Q: The target is selenophosphate synthetase from Flavobacteriia: MKMMKKTIAFILLTIAIYSCKNAEKKEEKKALSNTEQVAQAAGFDNWDAIKEVKFTFSVGKMGRNLYDRNWTWNRHTGDVTLIAAPDTVYYNRRQPMDSIQTSADRAFVNDIYWLLPEFKFITDSGTKIIEKSNAVAPISKDTLDMFTIVYSNDGGYTPGDAYDVYYDKKHNLREWVYRQQNDTTIGMMTTFEKFDIINGIKVATDHRTPDRMTRIHLTNIEFNK

The starting design is an 88-residue minibinder: MSKRKKKFLKQLKVAQKDLKMVKKRYPKNAKKPYKKIKKVEKLIDEVEDILESVGDGDDDEDAEELDIADENLTEIFTLLPFLLFERP

Where do they meet?

A: Binder helices 1 and 3 lie against a site built largely from strands. The target offers positive charges at K61, R64 and R69, and nonpolar surface around V59, M62, L66 and M188. Every structure and effect here is a computational prediction, unconfirmed by experiment.

Q: What does Q11E/F82K do?

A: The modelled interaction gets much stronger, and this candidate becomes the parent, the design that further substitutions build on. In helix 1, E11 keeps glutamine's contact with target M62 and turns a hydrogen bond to target R64 into a salt bridge. In helix 3, K82 rests against target Y67, which F82 only grazed. The charge pair is a plausible contributor, but neither substitution is tested alone.

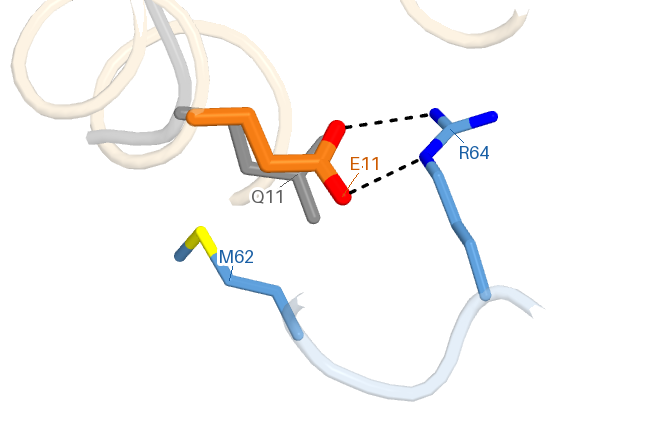
Q11E beside target M62 and R64, with the old side chain gray, the new one orange and target residues blue. Only one of the repeated predictions is pictured each time, with dashes for its possible hydrogen bonds; the text counts only contacts that most of the models share.

Q: And A30S/G57D?

A: The prediction is essentially unchanged, so the parent stays. Both are binder loop positions with no lasting target contact before or after.

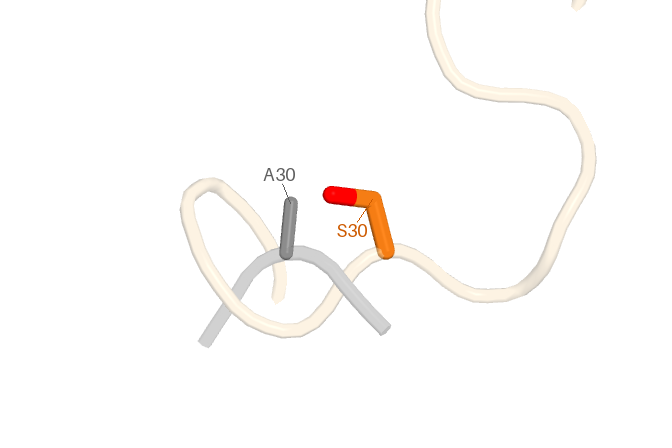
A30S, with no target residue near enough to draw.

Q: How about R25M/K82F?

A: It comes out level with the parent and is not kept. In helix 1, M25 trades arginine's hydrogen bond to target Q180 for nonpolar contact with target I186 and M188. Restoring F82 gives up the contact with target Y67. Gains and losses may cancel, or both may be small.

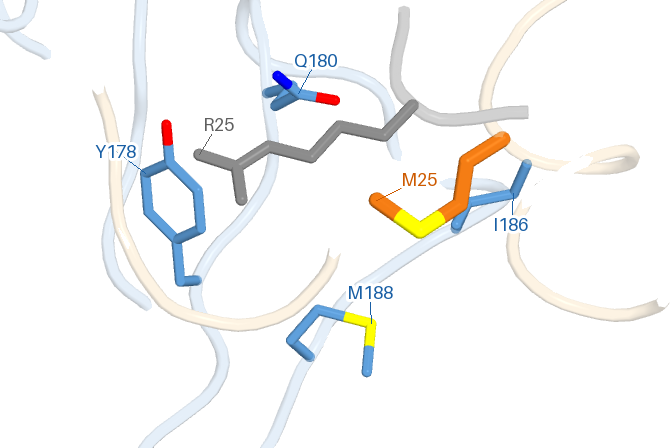
R25M among target Y178, Q180, I186 and M188.

Q: What happens with A63E?

A: The modelled interaction holds steady, and the parent stands. Neither alanine nor glutamate at this helix 3 position engages the target consistently, so the added charge has no apparent partner there.

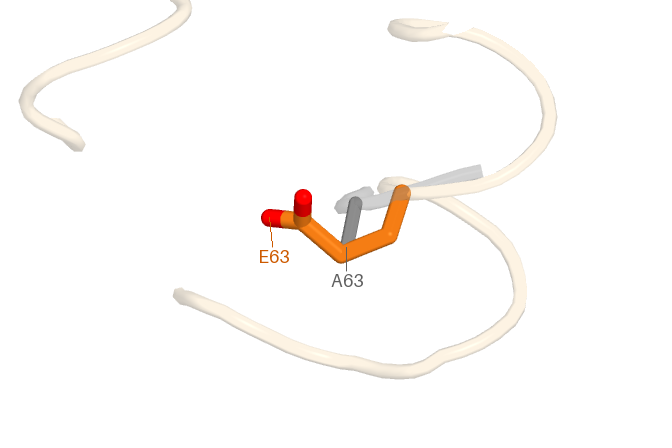
A63E, with no target residue within drawing range.

Q: What about D70Q?

A: That is expected to hurt badly. D70, in helix 3, forms a salt bridge with target R64, whereas neutral glutamine hardly reaches it. Binder F77 also loses contact with that arginine, suggesting that the aspartate both pairs with its charge and holds it against the ring. D70 stays.

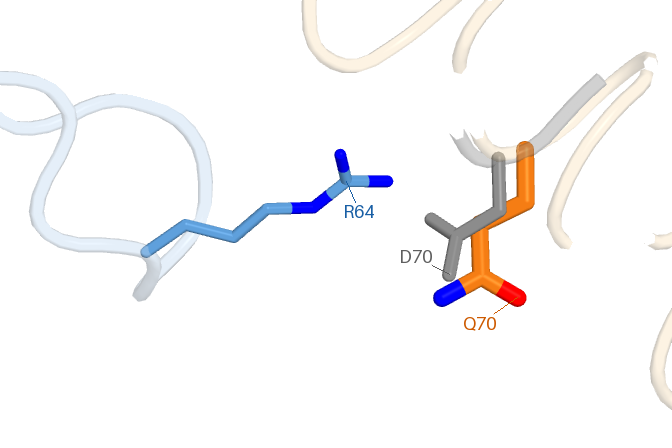
D70Q next to target R64.

Q: And F77K?

A: The modelled interaction gets far weaker. In the parent, this helix 3 ring nestles among target K61, M62, R64 and L66. With lysine, the binder cannot be placed reliably, so there are no new contacts to read. A positive side chain probably suits this already positive spot poorly, besides lacking the ring's surface.

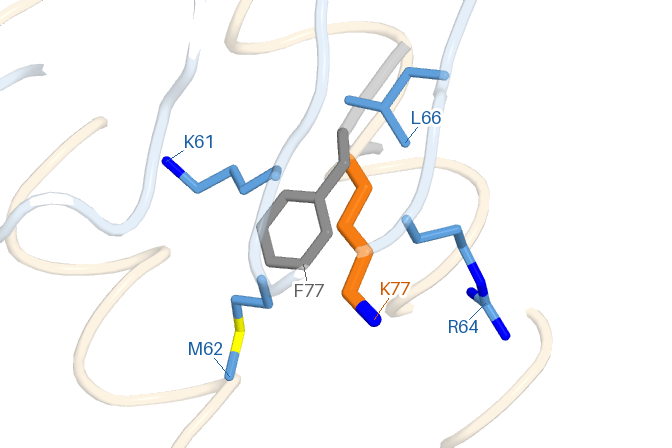
F77K with target K61, M62, R64 and L66.

Q: How does F77V/F85L fare?

A: It is expected to hurt greatly too, and the binder's placement is again uncertain. The parent's F85, further along helix 3, sits against target W114, M188, T209, T214 and I216. Both replacements remain hydrophobic but are smaller and nonaromatic, so they may fill their sites poorly. This pair alone cannot apportion the loss.

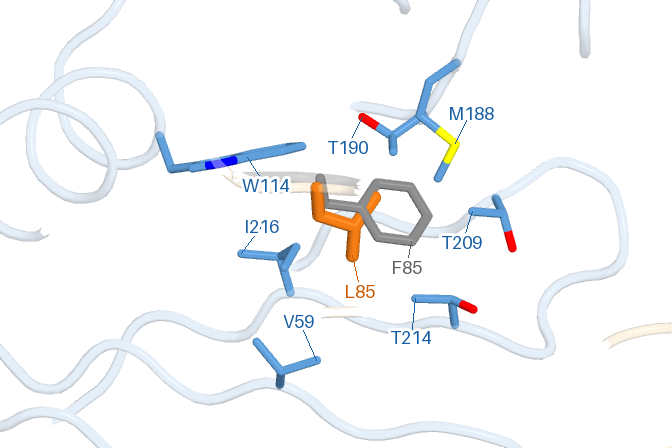
F85L amid target V59, W114, M188, T190, T209, T214 and I216.

Q: What comes of F8D/F85M?

A: The modelled interaction gets weaker, and the candidate is dropped. M85 touches the same target residues as phenylalanine. In helix 1, F8 only brushed target R64, and D8 makes no stable contact. Elsewhere, binder D70 and F77 lose their salt bridge and packing with R64. Either substitution could be responsible.

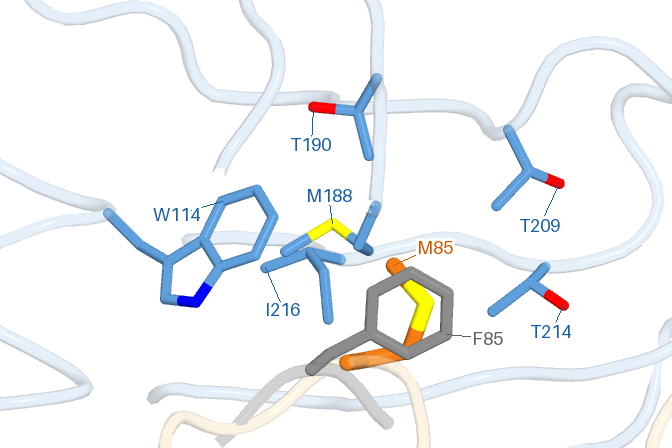
F85M facing target W114, M188, T190, T209, T214 and I216.

Q: What does F77V do alone?

A: It makes the modelled interaction far weaker, with no dependable binding arrangement. Valine probably cannot span target K61, M62, R64 and L66 as the ring does. This substitution is enough to account for the earlier F77V/F85L result, leaving the effect of F85L unknown.

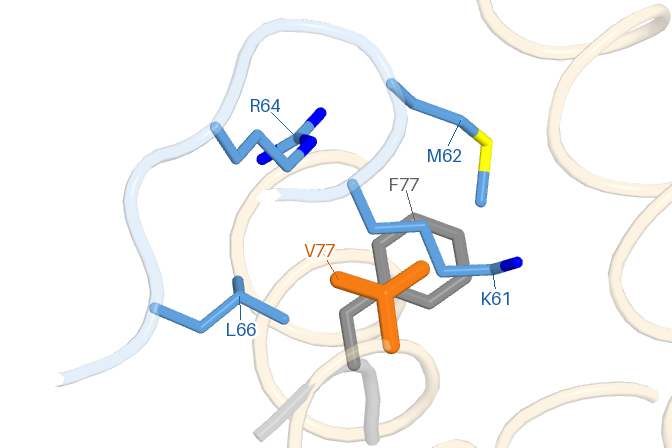
F77V near target K61, M62, R64 and L66.

Q: And M21Y?

A: No real change is predicted, so M21 remains. This helix 1 methionine skims target M188, while tyrosine lies against target I186 and hydrogen bonds to the backbone of target G187. The contacts don't explain why that brings no gain.

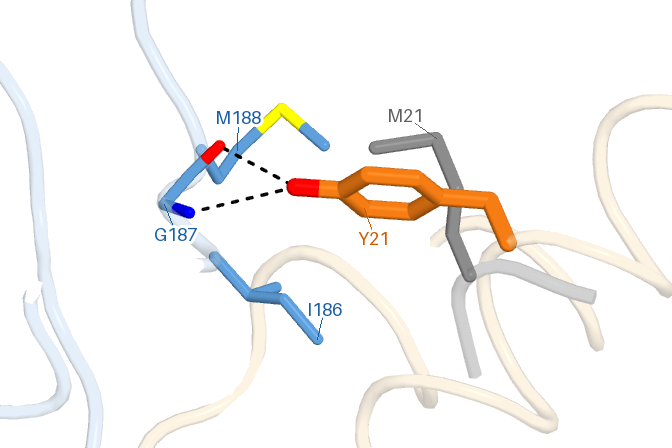
M21Y alongside target I186, G187 and M188.

Q: What about L73I/F77A?

A: The pair is expected to hurt a great deal. In helix 3, I73 meets target R64 more fully than leucine did, but A77 retains only target L66, losing K61, M62 and R64. The missing ring is the likelier cause given the other position 77 candidates, though L73I is not isolated.

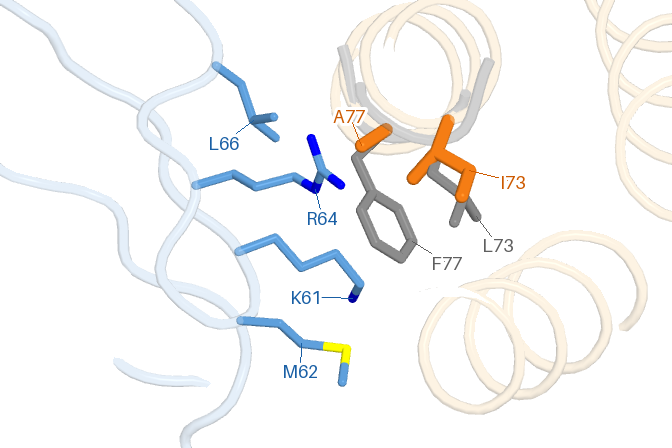
F77A and L73I with target K61, M62, R64 and L66.

Q: How does R25F turn out?

A: The modelled interaction gets stronger, making this the new parent. Arginine touched and hydrogen bonded to target Q180; phenylalanine spreads across target Y178, Q180, I186, G187 and M188. Nearby, binder M21 picks up target I186, and binder Y26 picks up Q180. A broad, flat ring seems to cover this largely nonpolar patch better than arginine or methionine, although methionine appeared only alongside K82F.

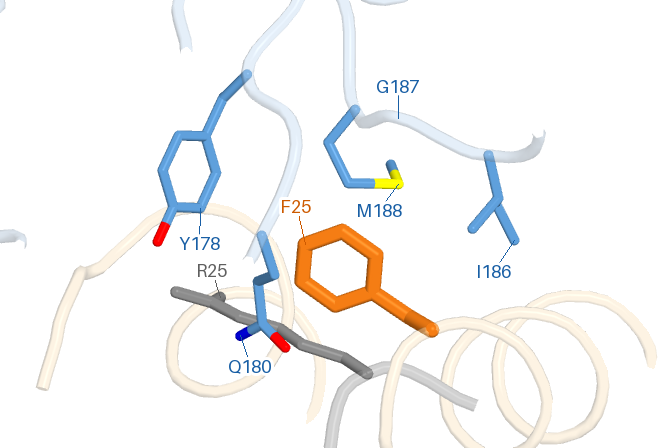
R25F against target Y178, Q180, I186, G187 and M188.

Q: What does M21L do on that parent?

A: It leaves the modelled interaction about the same and is not carried forward. Leucine keeps methionine's contact with target M188 but loses I186. Together with the tyrosine result, that suggests a tolerant position.

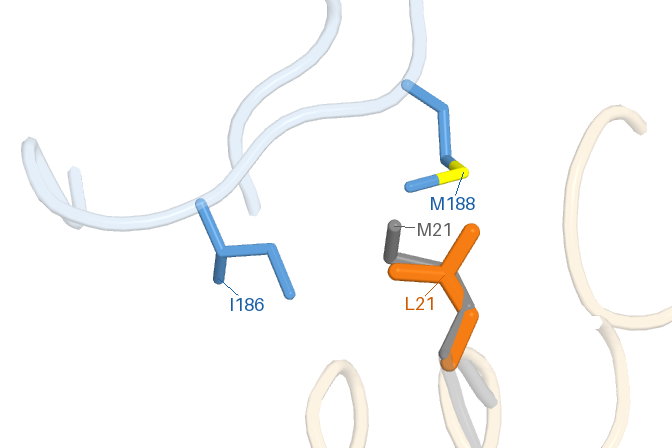
M21L beside target I186 and M188.

Q: And L73K?

A: A much weaker modelled interaction results, so L73 stays. Leucine sat at the fringe of target R64, and lysine puts a positive charge beside it. The binder shifts, and its E11 loses the salt bridge to R64. Repulsion is the likely explanation: even a position with little contact can constrain charge.

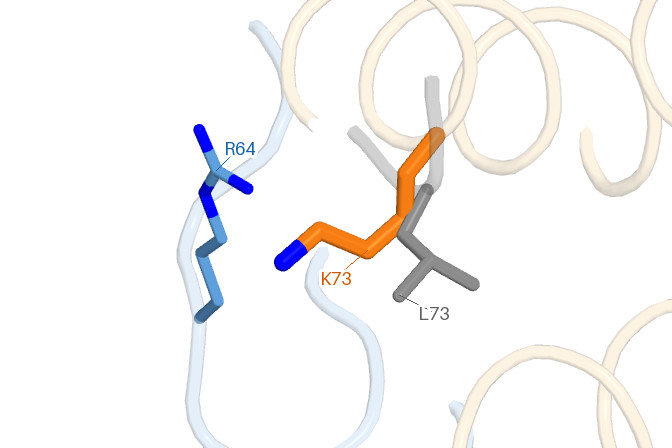
L73K close to target R64.

Q: What happens with E86G?

A: It is expected to hurt severely. E86, in the loop after helix 3, forms a salt bridge with target R69, hydrogen bonds to target Y67, and leans on Y67 and N110. Glycine keeps none of this, only glancing off target Y178 and Q180. Binder F25 also loses target Y178 and M188, so the glutamate may help seat the wider interface.

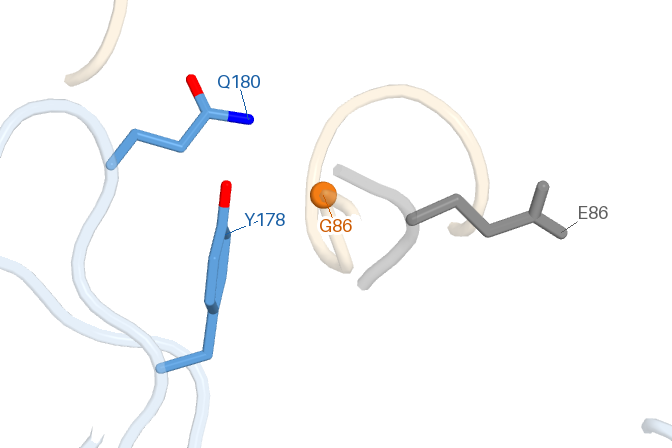
E86G near target Y178 and Q180, with the old binder overlaid on the new pose.

Q: And E86D?

A: The modelled interaction gets weaker, though less drastically. Aspartate preserves the salt bridge to target R69 and hydrogen bonds to target N110, but it loses Y67 and sits near the negative charge of target D111. Charge alone appears insufficient without glutamate's extra reach.

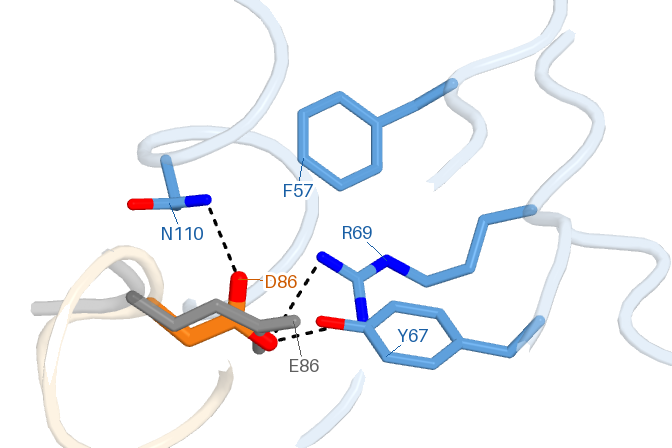
E86D among target F57, Y67, R69 and N110.

Q: What about E86S?

A: This is expected to hurt heavily, and the parent keeps E86. Serine holds none of the contacts with target Y67, R69 or N110, and binder F25 again slips off target Y178 and M188. A short, neutral side chain evidently cannot stand in for the acid, even with a hydroxyl.

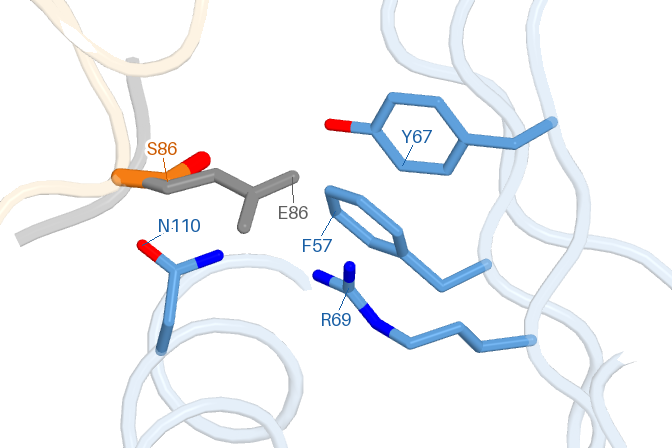
E86S with target F57, Y67, R69 and N110.

Q: How does P81A fare?

A: It is expected to help, and the candidate becomes the parent. Proline pressed against target V59, while alanine only lightly meets target V59, L66 and Y67. Binder D70 gains a backbone hydrogen bond with target R64, but binder F77 and F85 lose target M62 and T190, respectively. These contacts don't readily explain the gain. Alanine restores the backbone NH that proline lacks, which may let helix 3 settle better.

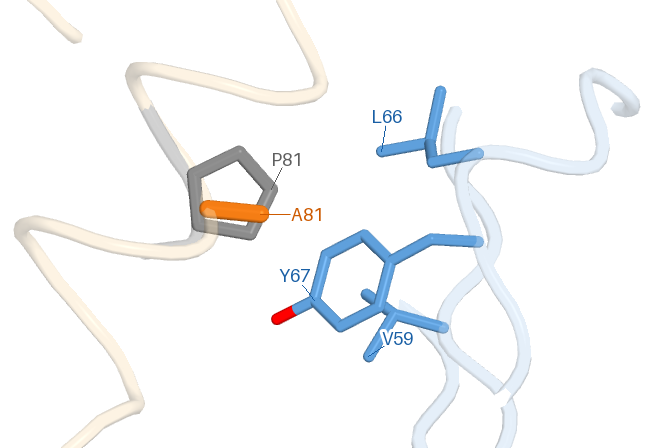
P81A beside target V59, L66 and Y67.

Q: Which design is best overall?

A: The one carrying Q11E/R25F/P81A/F82K, whose modelled interaction is far stronger than the starting design's: MSKRKKKFLKELKVAQKDLKMVKKFYPKNAKKPYKKIKKVEKLIDEVEDILESVGDGDDDEDAEELDIADENLTEIFTLLAKLLFERP

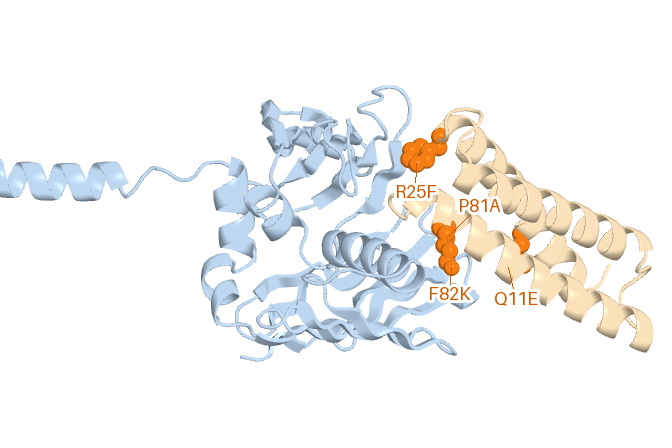
The final complex, with the target pale blue, the binder pale orange and side chains that differ from the start as orange spheres.

Q: So what does this target want from a binder?

A: The predictions favor aromatic rings on its nonpolar surfaces and acids facing its arginines. On the binder, that means F77 against target K61, R64 and L66, and F25 over the patch around target Y178, I186 and M188. Binder F85 occupies the site by target W114 and I216, though its need for a ring is not isolated.

Binder D70 pairs with target R64, as does E11, which arrived together with K82. Binder position 86 does best with glutamate, long enough to engage both target R69 and Y67. Alanine is preferred to proline at binder position 81, while positions 21, 30, 57 and 63 tolerate the substitutions tried.

The predictions disfavor shrinking or charging binder F77, neutralizing D70, shortening or neutralizing E86, and placing a positive charge at position 73, beside target R64.